Side-chain swaps in a nanobody against a Spirochaeta thermophila methyltransferase

The target was methyltransferase type 11 from Spirochaeta thermophila.

Target sequence: MREFFDRIQGYYVKRLKKFSRSPRERHLAVGWESRDAQERRFRVLLDHVPLEGGSLLDVGCGLGDLYGFLKREGVACDYTGMDILPAMVEQARTSWPEGRFMVGDVCSEDLFPPHSFDVVYASGMFNLRVKDNYAFLGRALGVFRSLARRAVVCSMLSVKSPFPEPEYFYYEVDRVRRLAEAGPWRVEVMEHYMDNDLTLVCRKGGL

Starting nanobody, numbered sequentially along the chain: DVQLVESGGGLVQPGGSLRLSCAASESLSSIDYMAWYRQGPGEQRELVAVIFSDGWTNYADSVKGRFTISRDNAKNMVYLLMSNLRPEDTAVYYCNRRNKEPWGQGTQVTVSS

Co-folded model of the target and the binder:
């Protein structure tokens, strides 16, 4: 949806302007705490879904941090990163010249055939408050499941967050689970790795 | 804006082969993603094959194993080699970078006995 695109673009352009001019504050733009938090989320992905030798789409890849994480962990997978923000993709390509990165939005564009990837992953793309966050999640899951052969994994902010902020939307586990339960998909929700986050893991049943 | 011109279509018998070409007006080395789409009579346009600048490819299930997408950056060309063609492959074929306007005129492929 274009309203989600506009919200995301406005948010990240503002943060890049705020933090890009100071070496000490670039840490805050990507978040010292956010880097550790990102890697905890990435670990949940690695621990619950086999990636080695398979294909992975990273929706909302940002600066390409998941690609860098996978390289450091020695995980050999066919990675594709995608972000709607050209500035993010440009920086990801600069940081990771060997990586495959693309500007695009799989939720509003027909960019890949169905079942193009073994795993589709999205971390943090659902966090900004929009008009109807659950409708946005439901539509995105529909698209991700059409692209994924084996699994869809999404992380998002949890209502259990101790310090909620008005710009963000916080998801209820039971609503996320009910929204995600459909057809052949087996759904699990992980919460214990952080106090402000949940990870939805959808696996195709009987596979 | 990159201008894309499709060619190489024609009438072919079932089981036959064709190679479609897509000529780009600008360097393909600056274009991350190229795709072939097709639209059959009375049907929605569908994505057939994709290729990234690093050579990674993917295909619709209906054509996997029969079609091969490739690119030649030196010639600014993208190709679709179609083998073992079937009547259901009859369509106008388009190349595009983002599934967005403008679309070219396409090239007609007709598979008929």

Every structure and every effect on binding described here was computed, and none was measured.

Mutant 1. F52L, W56R and Y59F were made together in the starting design, the first parent, and predicted affinity fell sharply. In the parent's CDR2, Phe52 lay against target Thr80, Arg100, Met102 and Phe112, while Trp56 hydrogen-bonded to target Asp78 and covered Arg100, Phe112 and Phe117. Binder Tyr59 only grazed target Pro113. The mutant could not be placed reliably on the target. Lost aromatic packing was a plausible cause, but no single swap could be blamed.

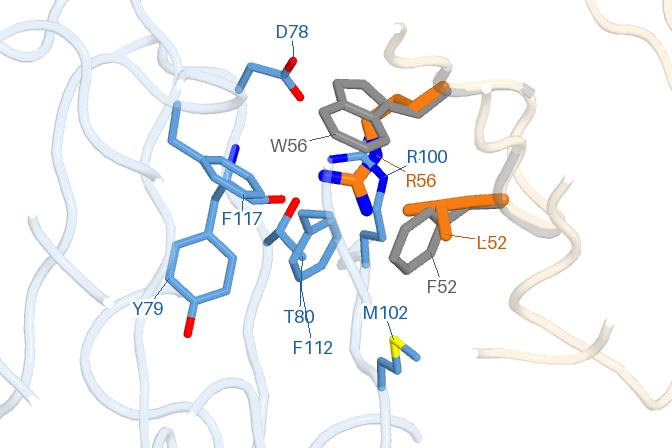
W56R and F52L laid onto the parent's pose near target Asp78, Arg100, Met102 and Phe112, with old side chains in gray, new ones in orange and target residues in blue. Dashes in these pictures mark polar contacts in a single prediction; some don't hold up in repeat predictions, and the text doesn't count them.

Mutant 2. With N58L, the modelled interaction got much weaker. Binder Asn58 had rested against target Ser116 and hydrogen-bonded to its backbone. A leucine side chain cannot make that bond, which may have mattered with these neighbors around it, although the mutant gave no dependable complex to inspect. The parent was kept.

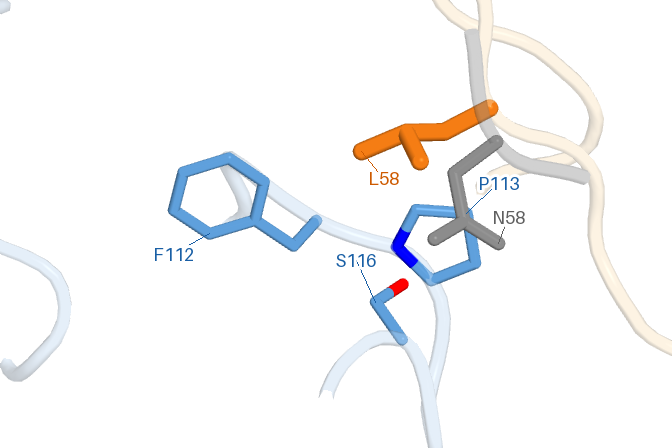
N58L beside target Phe112, Pro113 and Ser116.

Mutant 3. K100L, in CDR3, was predicted to stabilize the complex. Lysine and leucine alike only brushed target Glu109. Elsewhere, binder Arg98 gained packing against target Val103, and binder Lys64 no longer sat near the like charge of target Arg149. These shifts may have helped, but the contacts of the swapped residue did not explain the gain. This mutant became the parent.

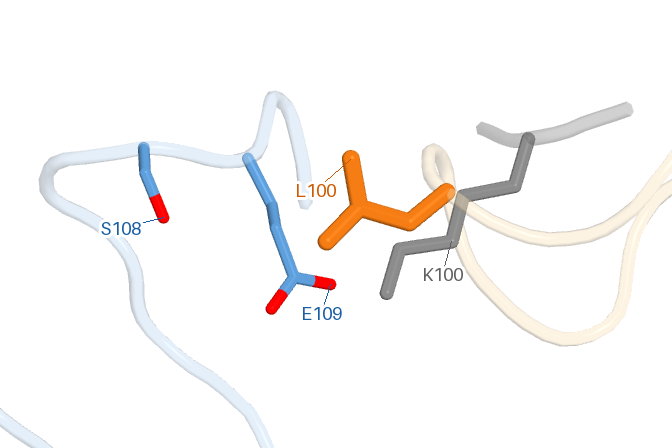
K100L near target Ser108 and Glu109.

Mutant 4. Predicted affinity fell with Y33I, in CDR1. Binder Tyr33 had packed against target Met102 and Leu111 and hydrogen-bonded to the Leu111 backbone. Isoleucine, shorter and without a hydroxyl, kept only Met102. The hydrogen bond from binder Tyr37 to the backbone of target Asp110 also disappeared, as did the packing of binder Arg98 against target Val103, and binder Lys64 was again near target Arg149. Nothing appeared to offset these losses, and the parent stayed.

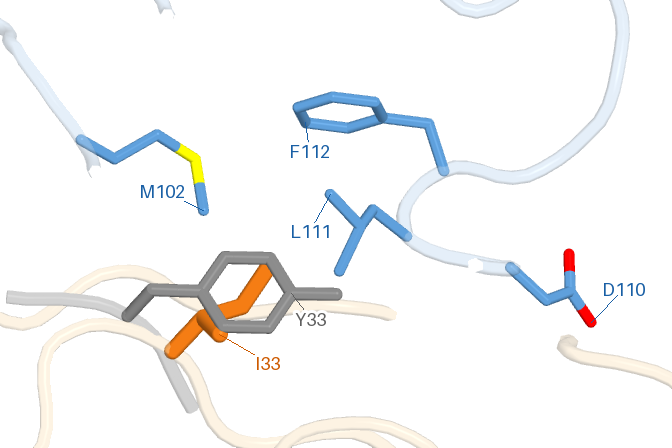
Y33I with target Met102, Asp110, Leu111 and Phe112.

Mutant 5. N99R, in CDR3, weakened the modelled interaction. Binder Asn99 had packed against target Asp110, and arginine kept that contact while adding a salt bridge. However, binder Tyr37 lost its hydrogen bond to the backbone of the same aspartate, and binder Arg98 lost its packing against target Val103. The new charge pair apparently did not make up for the disturbance around it, and the swap was dropped.

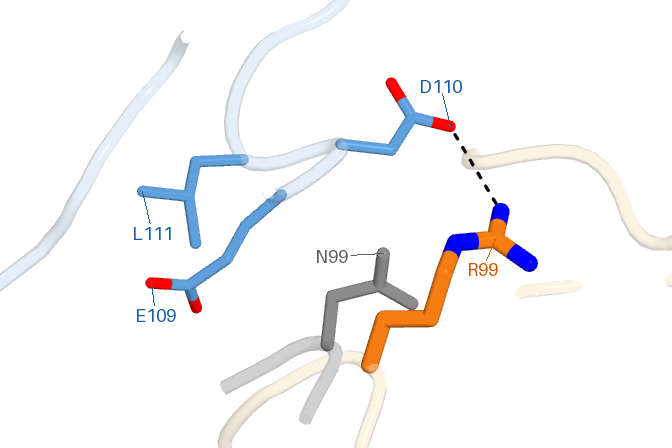
N99R beside target Glu109, Asp110 and Leu111.

Mutant 6. W56M was predicted to destabilize the complex severely. Binder Trp56 had offered a hydrogen bond to target Asp78 and a broad ring to target Arg100, Phe112 and Phe117. Methionine has neither the donor nor the flat surface, and this parent may have depended on them. The mutant's placement was too uncertain to assign new contacts, and the parent was retained.

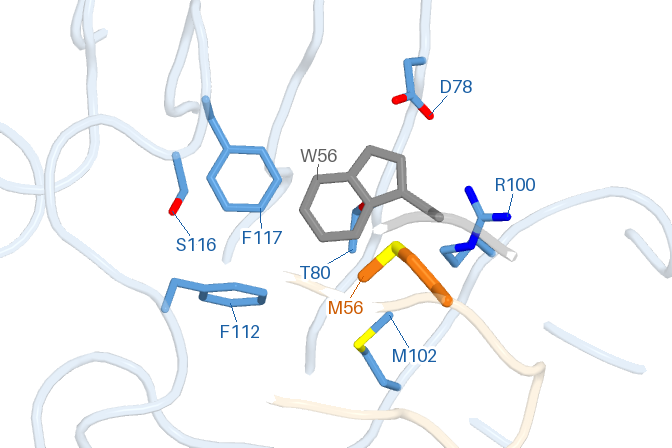
W56M among target Asp78, Arg100, Phe112 and Phe117.

Mutant 7. Y33I, W56M and N58L were combined, and predicted affinity rose, although each swap had lowered it when made alone. Binder Ile33 kept only target Met102, and binder Met56 only target Arg100. Binder Leu58 gave up the backbone hydrogen bond but spread across target Phe112, Pro113, Ser116 and Phe117, a largely nonpolar patch suited to leucine. Binder Asp32 also gained packing against target Met102. On the other side, binder Tyr37 lost its hydrogen bond to target Asp110, binder Leu47 and Arg98 lost packing against target Asp110 and Val103 respectively, and binder Lys64 approached target Arg149. One reading was that removing the tryptophan let leucine reach the phenylalanines it had covered, but the gain belonged to the combination. All three swaps went into the new parent.

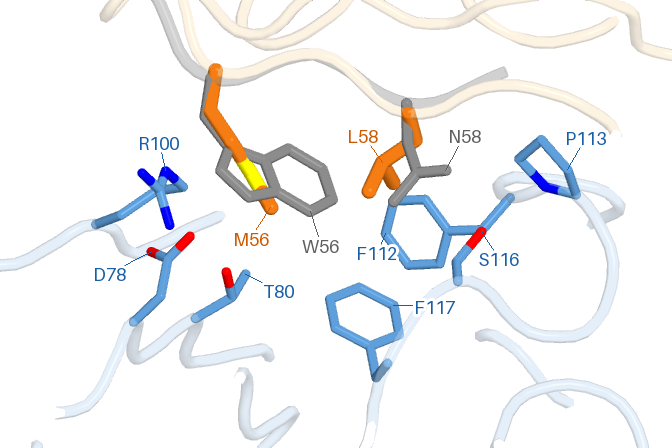
W56M and N58L with target Arg100, Phe112, Pro113, Ser116 and Phe117.

Mutant 8. D32L, in CDR1, brought a large fall in predicted affinity. Binder Asp32 had formed a salt bridge with target Arg93 and packed against target Met102. Leucine preserved the packing but could not pair with the arginine. No other contact changed, which pointed to the salt bridge as this position's main contribution. Aspartate was kept.

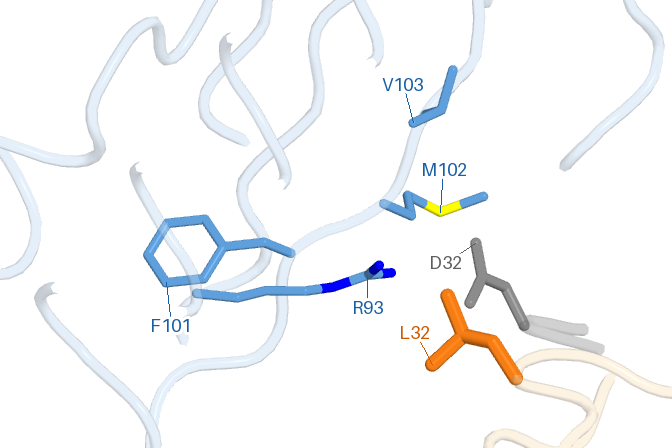
D32L near target Arg93, Phe101, Met102 and Val103.

Mutant 9. L58I left the modelled interaction about as strong as before. Isoleucine met the same target residues as leucine: Phe112, Pro113, Ser116 and Phe117. The patch seemed to accept an aliphatic side chain of this size with either branching pattern. The parent, with Leu58, remained in place.

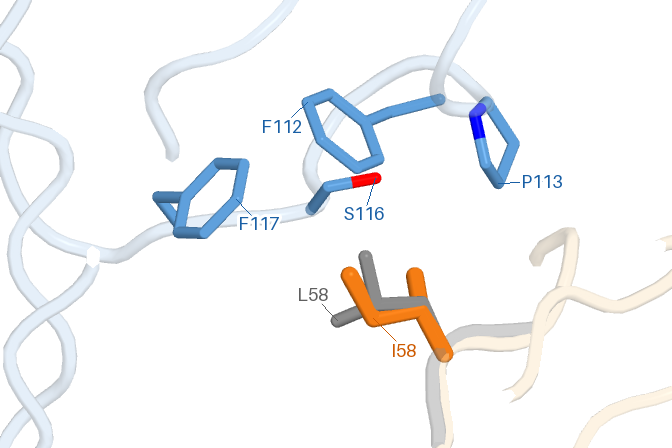
L58I against target Phe112, Pro113, Ser116 and Phe117.

Mutant 10. Together, D32L, L58P and R98N were predicted to destabilize the complex greatly. In the parent, Arg98 of CDR3 hydrogen-bonded to the backbone of target Val103, formed a salt bridge with target Glu109 and lay against target Leu111. The swaps removed that charge, the charge facing target Arg93, and the leucine covering the patch around target Phe112. No trustworthy binding arrangement emerged. D32L had been very costly alone, so the share of the other swaps was unclear, and none was kept.

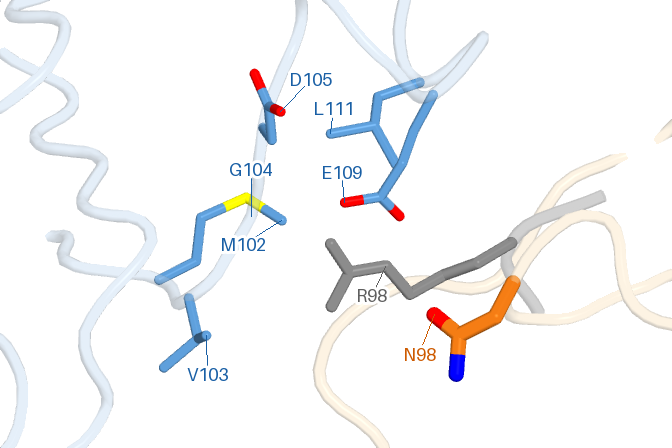
R98N laid onto the parent's pose near target Val103, Glu109 and Leu111.

Mutant 11. The modelled interaction became far weaker with R98F. Phenylalanine could in principle pack against target Leu111, but it cannot replace the arginine's salt bridge to target Glu109 or its hydrogen bond to the target Val103 backbone. The mutant had no reliable position on the target, so the need for those polar contacts was inferred from the parent, which stayed unchanged.

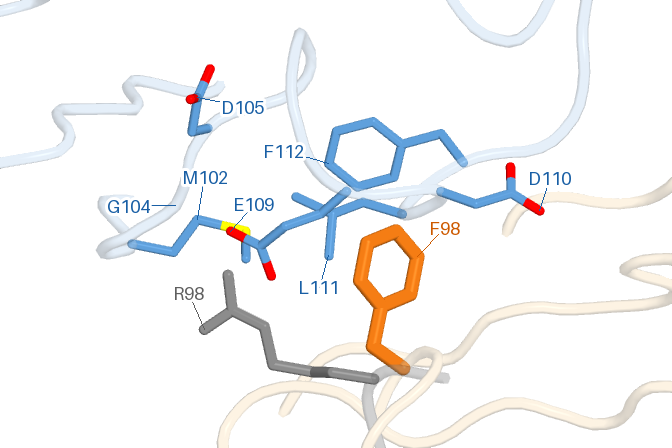
R98F laid onto the parent's pose among target Met102, Asp105, Glu109 and Leu111.

Mutant 12. I31V, M56F and R98L were made at once, and predicted affinity dropped steeply. Binder position 31 had no consistent target contact before or after. Binder Phe56 kept target Arg100 and added packing against target Asp78. Binder Leu98 still touched target Leu111 but lost the polar links to Val103 and Glu109, and binder Asp32 came away from target Met102. In light of R98F, losing the arginine was the likeliest cause, though it was not isolated here. The set was discarded.

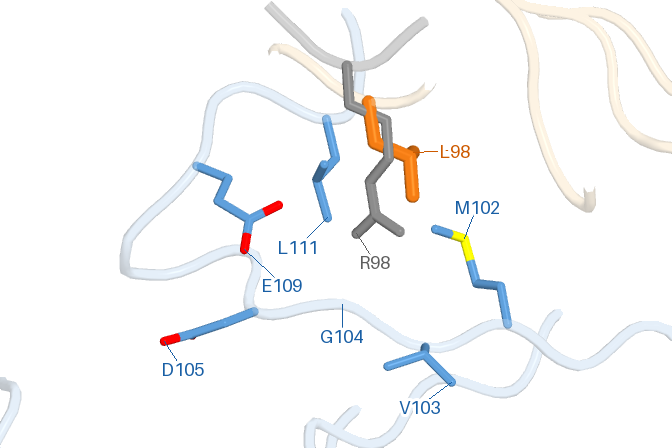
R98L with target Val103, Glu109 and Leu111.

Mutant 13. The combination of D32S, Y59I and R98P made the modelled interaction much weaker. Serine and proline removed the binder charges that had paired with target Arg93 and Glu109, and proline may also have distorted CDR3. Binder Tyr59 had made only glancing contact with target Pro113. The complex was too uncertain to read and the swaps' effects could not be separated. None was carried forward.

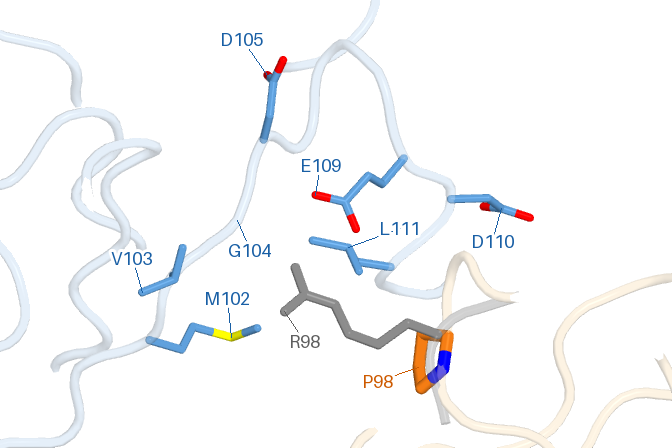
R98P laid onto the parent's pose beside target Val103, Glu109, Asp110 and Leu111.

Mutant 14. I33M caused predicted affinity to fall sharply. Binder Ile33 had packed against target Met102, and the longer methionine reached target Leu111 as well. Meanwhile, binder Asp32 lost its packing against Met102, and binder Arg98 lost its packing against Leu111. The flexible side chain may have gained its contact at the expense of those residues. Isoleucine was retained.

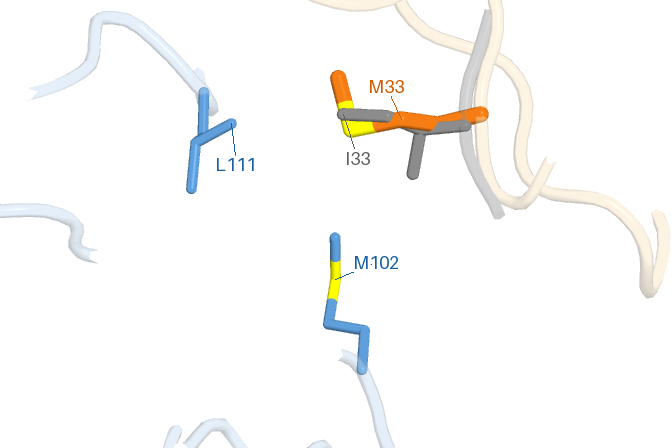
I33M beside target Met102 and Leu111.

Mutant 15. I33Q was predicted to destabilize the complex strongly. The swap put a polar amide where binder Ile33 had met the nonpolar side chain of target Met102, and no dependable complex resulted. Glutamine and methionine are both flexible and lack isoleucine's branch near the backbone, so shape may have mattered as well as polarity. The parent stayed.

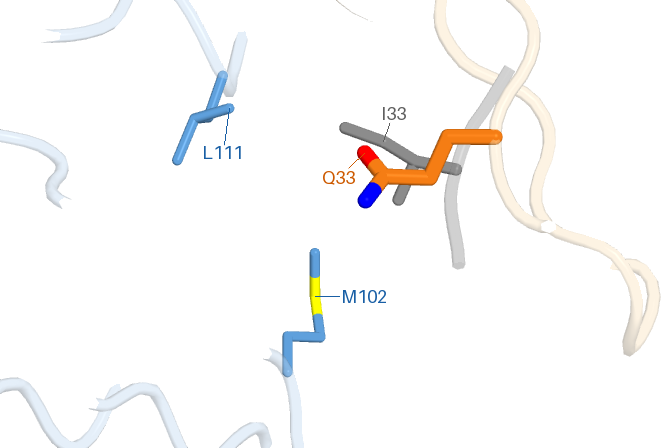
I33Q beside target Met102 and Leu111.

Mutant 16. Predicted affinity was essentially unchanged by M56R. Like methionine, the new arginine packed against target Arg100. It added packing and a salt bridge with target Asp78, but also brought its positive charge close to that of target Arg100. Attraction and repulsion may have roughly cancelled, and the parent kept Met56.

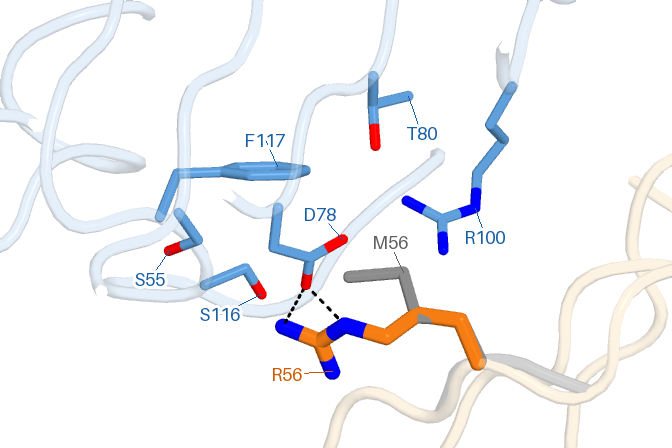
M56R near target Asp78, Thr80, Arg100 and Phe117.

Mutant 17. With T57P, in CDR2, the modelled interaction got stronger. Neither threonine nor proline made a lasting contact with the target, so the contacts did not account for the gain. Proline restricts the backbone and might have held binder Met56 and Leu58, on either side, in a favorable arrangement. This mutant became the parent.

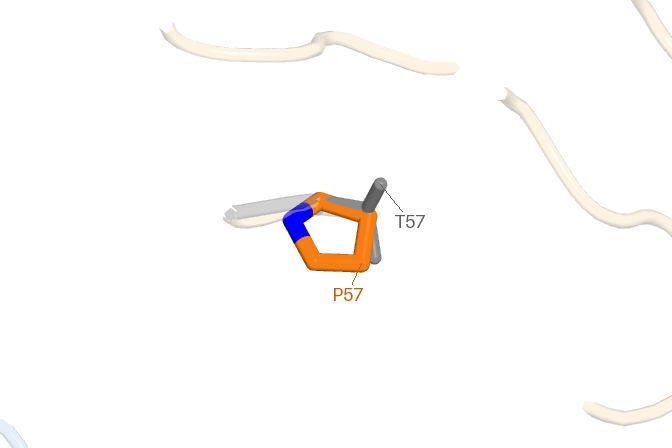
T57P, with no target residue close enough to be drawn.

Mutant 18. D54S, also in CDR2, lowered predicted affinity. Binder Asp54 had packed against target Arg100 and formed a salt bridge with it, whereas the smaller, neutral serine hardly reached it. Loss of the charge pair was the probable reason, and aspartate was kept.

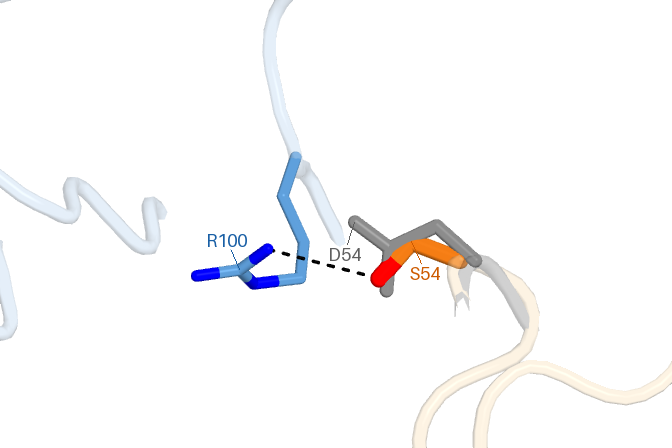
D54S next to target Arg100.

The best design overall was mutant 17, which carried Y33I, W56M, T57P, N58L and K100L. Its predicted affinity was far higher than that of the starting nanobody, and its interface was modelled with confidence.

Final sequence: DVQLVESGGGLVQPGGSLRLSCAASESLSSIDIMAWYRQGPGEQRELVAVIFSDGMPLYADSVKGRFTISRDNAKNMVYLLMSNLRPEDTAVYYCNRRNLEPWGQGTQVTVSS

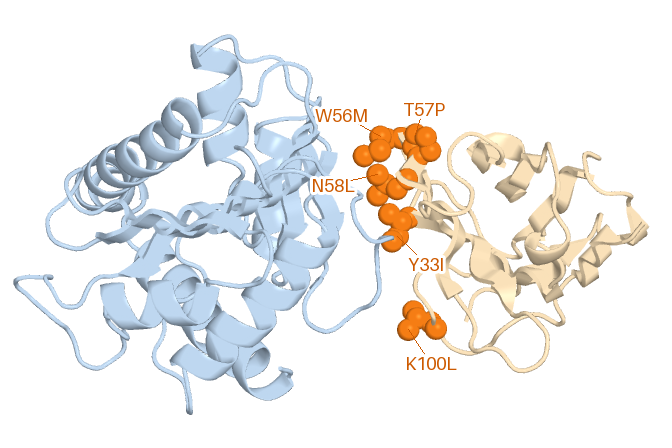
The whole final complex, with the target in pale blue, the binder in pale orange and the side chains that differ from the start as orange spheres.

Against this target, the predictions favored matched charges around a nonpolar center. The charged anchors were binder Asp32 facing target Arg93, binder Asp54 facing target Arg100, and binder Arg98 reaching target Glu109 and the Val103 backbone. Every mutant that replaced one of them had lower predicted affinity, by a large margin at positions 32 and 98.

For the nonpolar center, the predictions favored a compact isoleucine at binder position 33, against target Met102 and Leu111 in the final complex, and leucine or isoleucine at binder position 58, over target Phe112 and Phe117. In that setting, binder position 56 accepted methionine or arginine beside target Arg100. Ile33, Met56 and Leu58 were favored as a set, and none helped when introduced alone. Binder Phe52 and Leu47 also packed into this surface, although neither was tested on its own. Binder Pro57 and Leu100 raised predicted affinity with little or no direct contact.

The predictions argued against trading a salt bridge for nonpolar bulk, against flexible methionine or glutamine at binder position 33, and against arginine at binder position 99, where a new contact came with the loss of neighboring ones.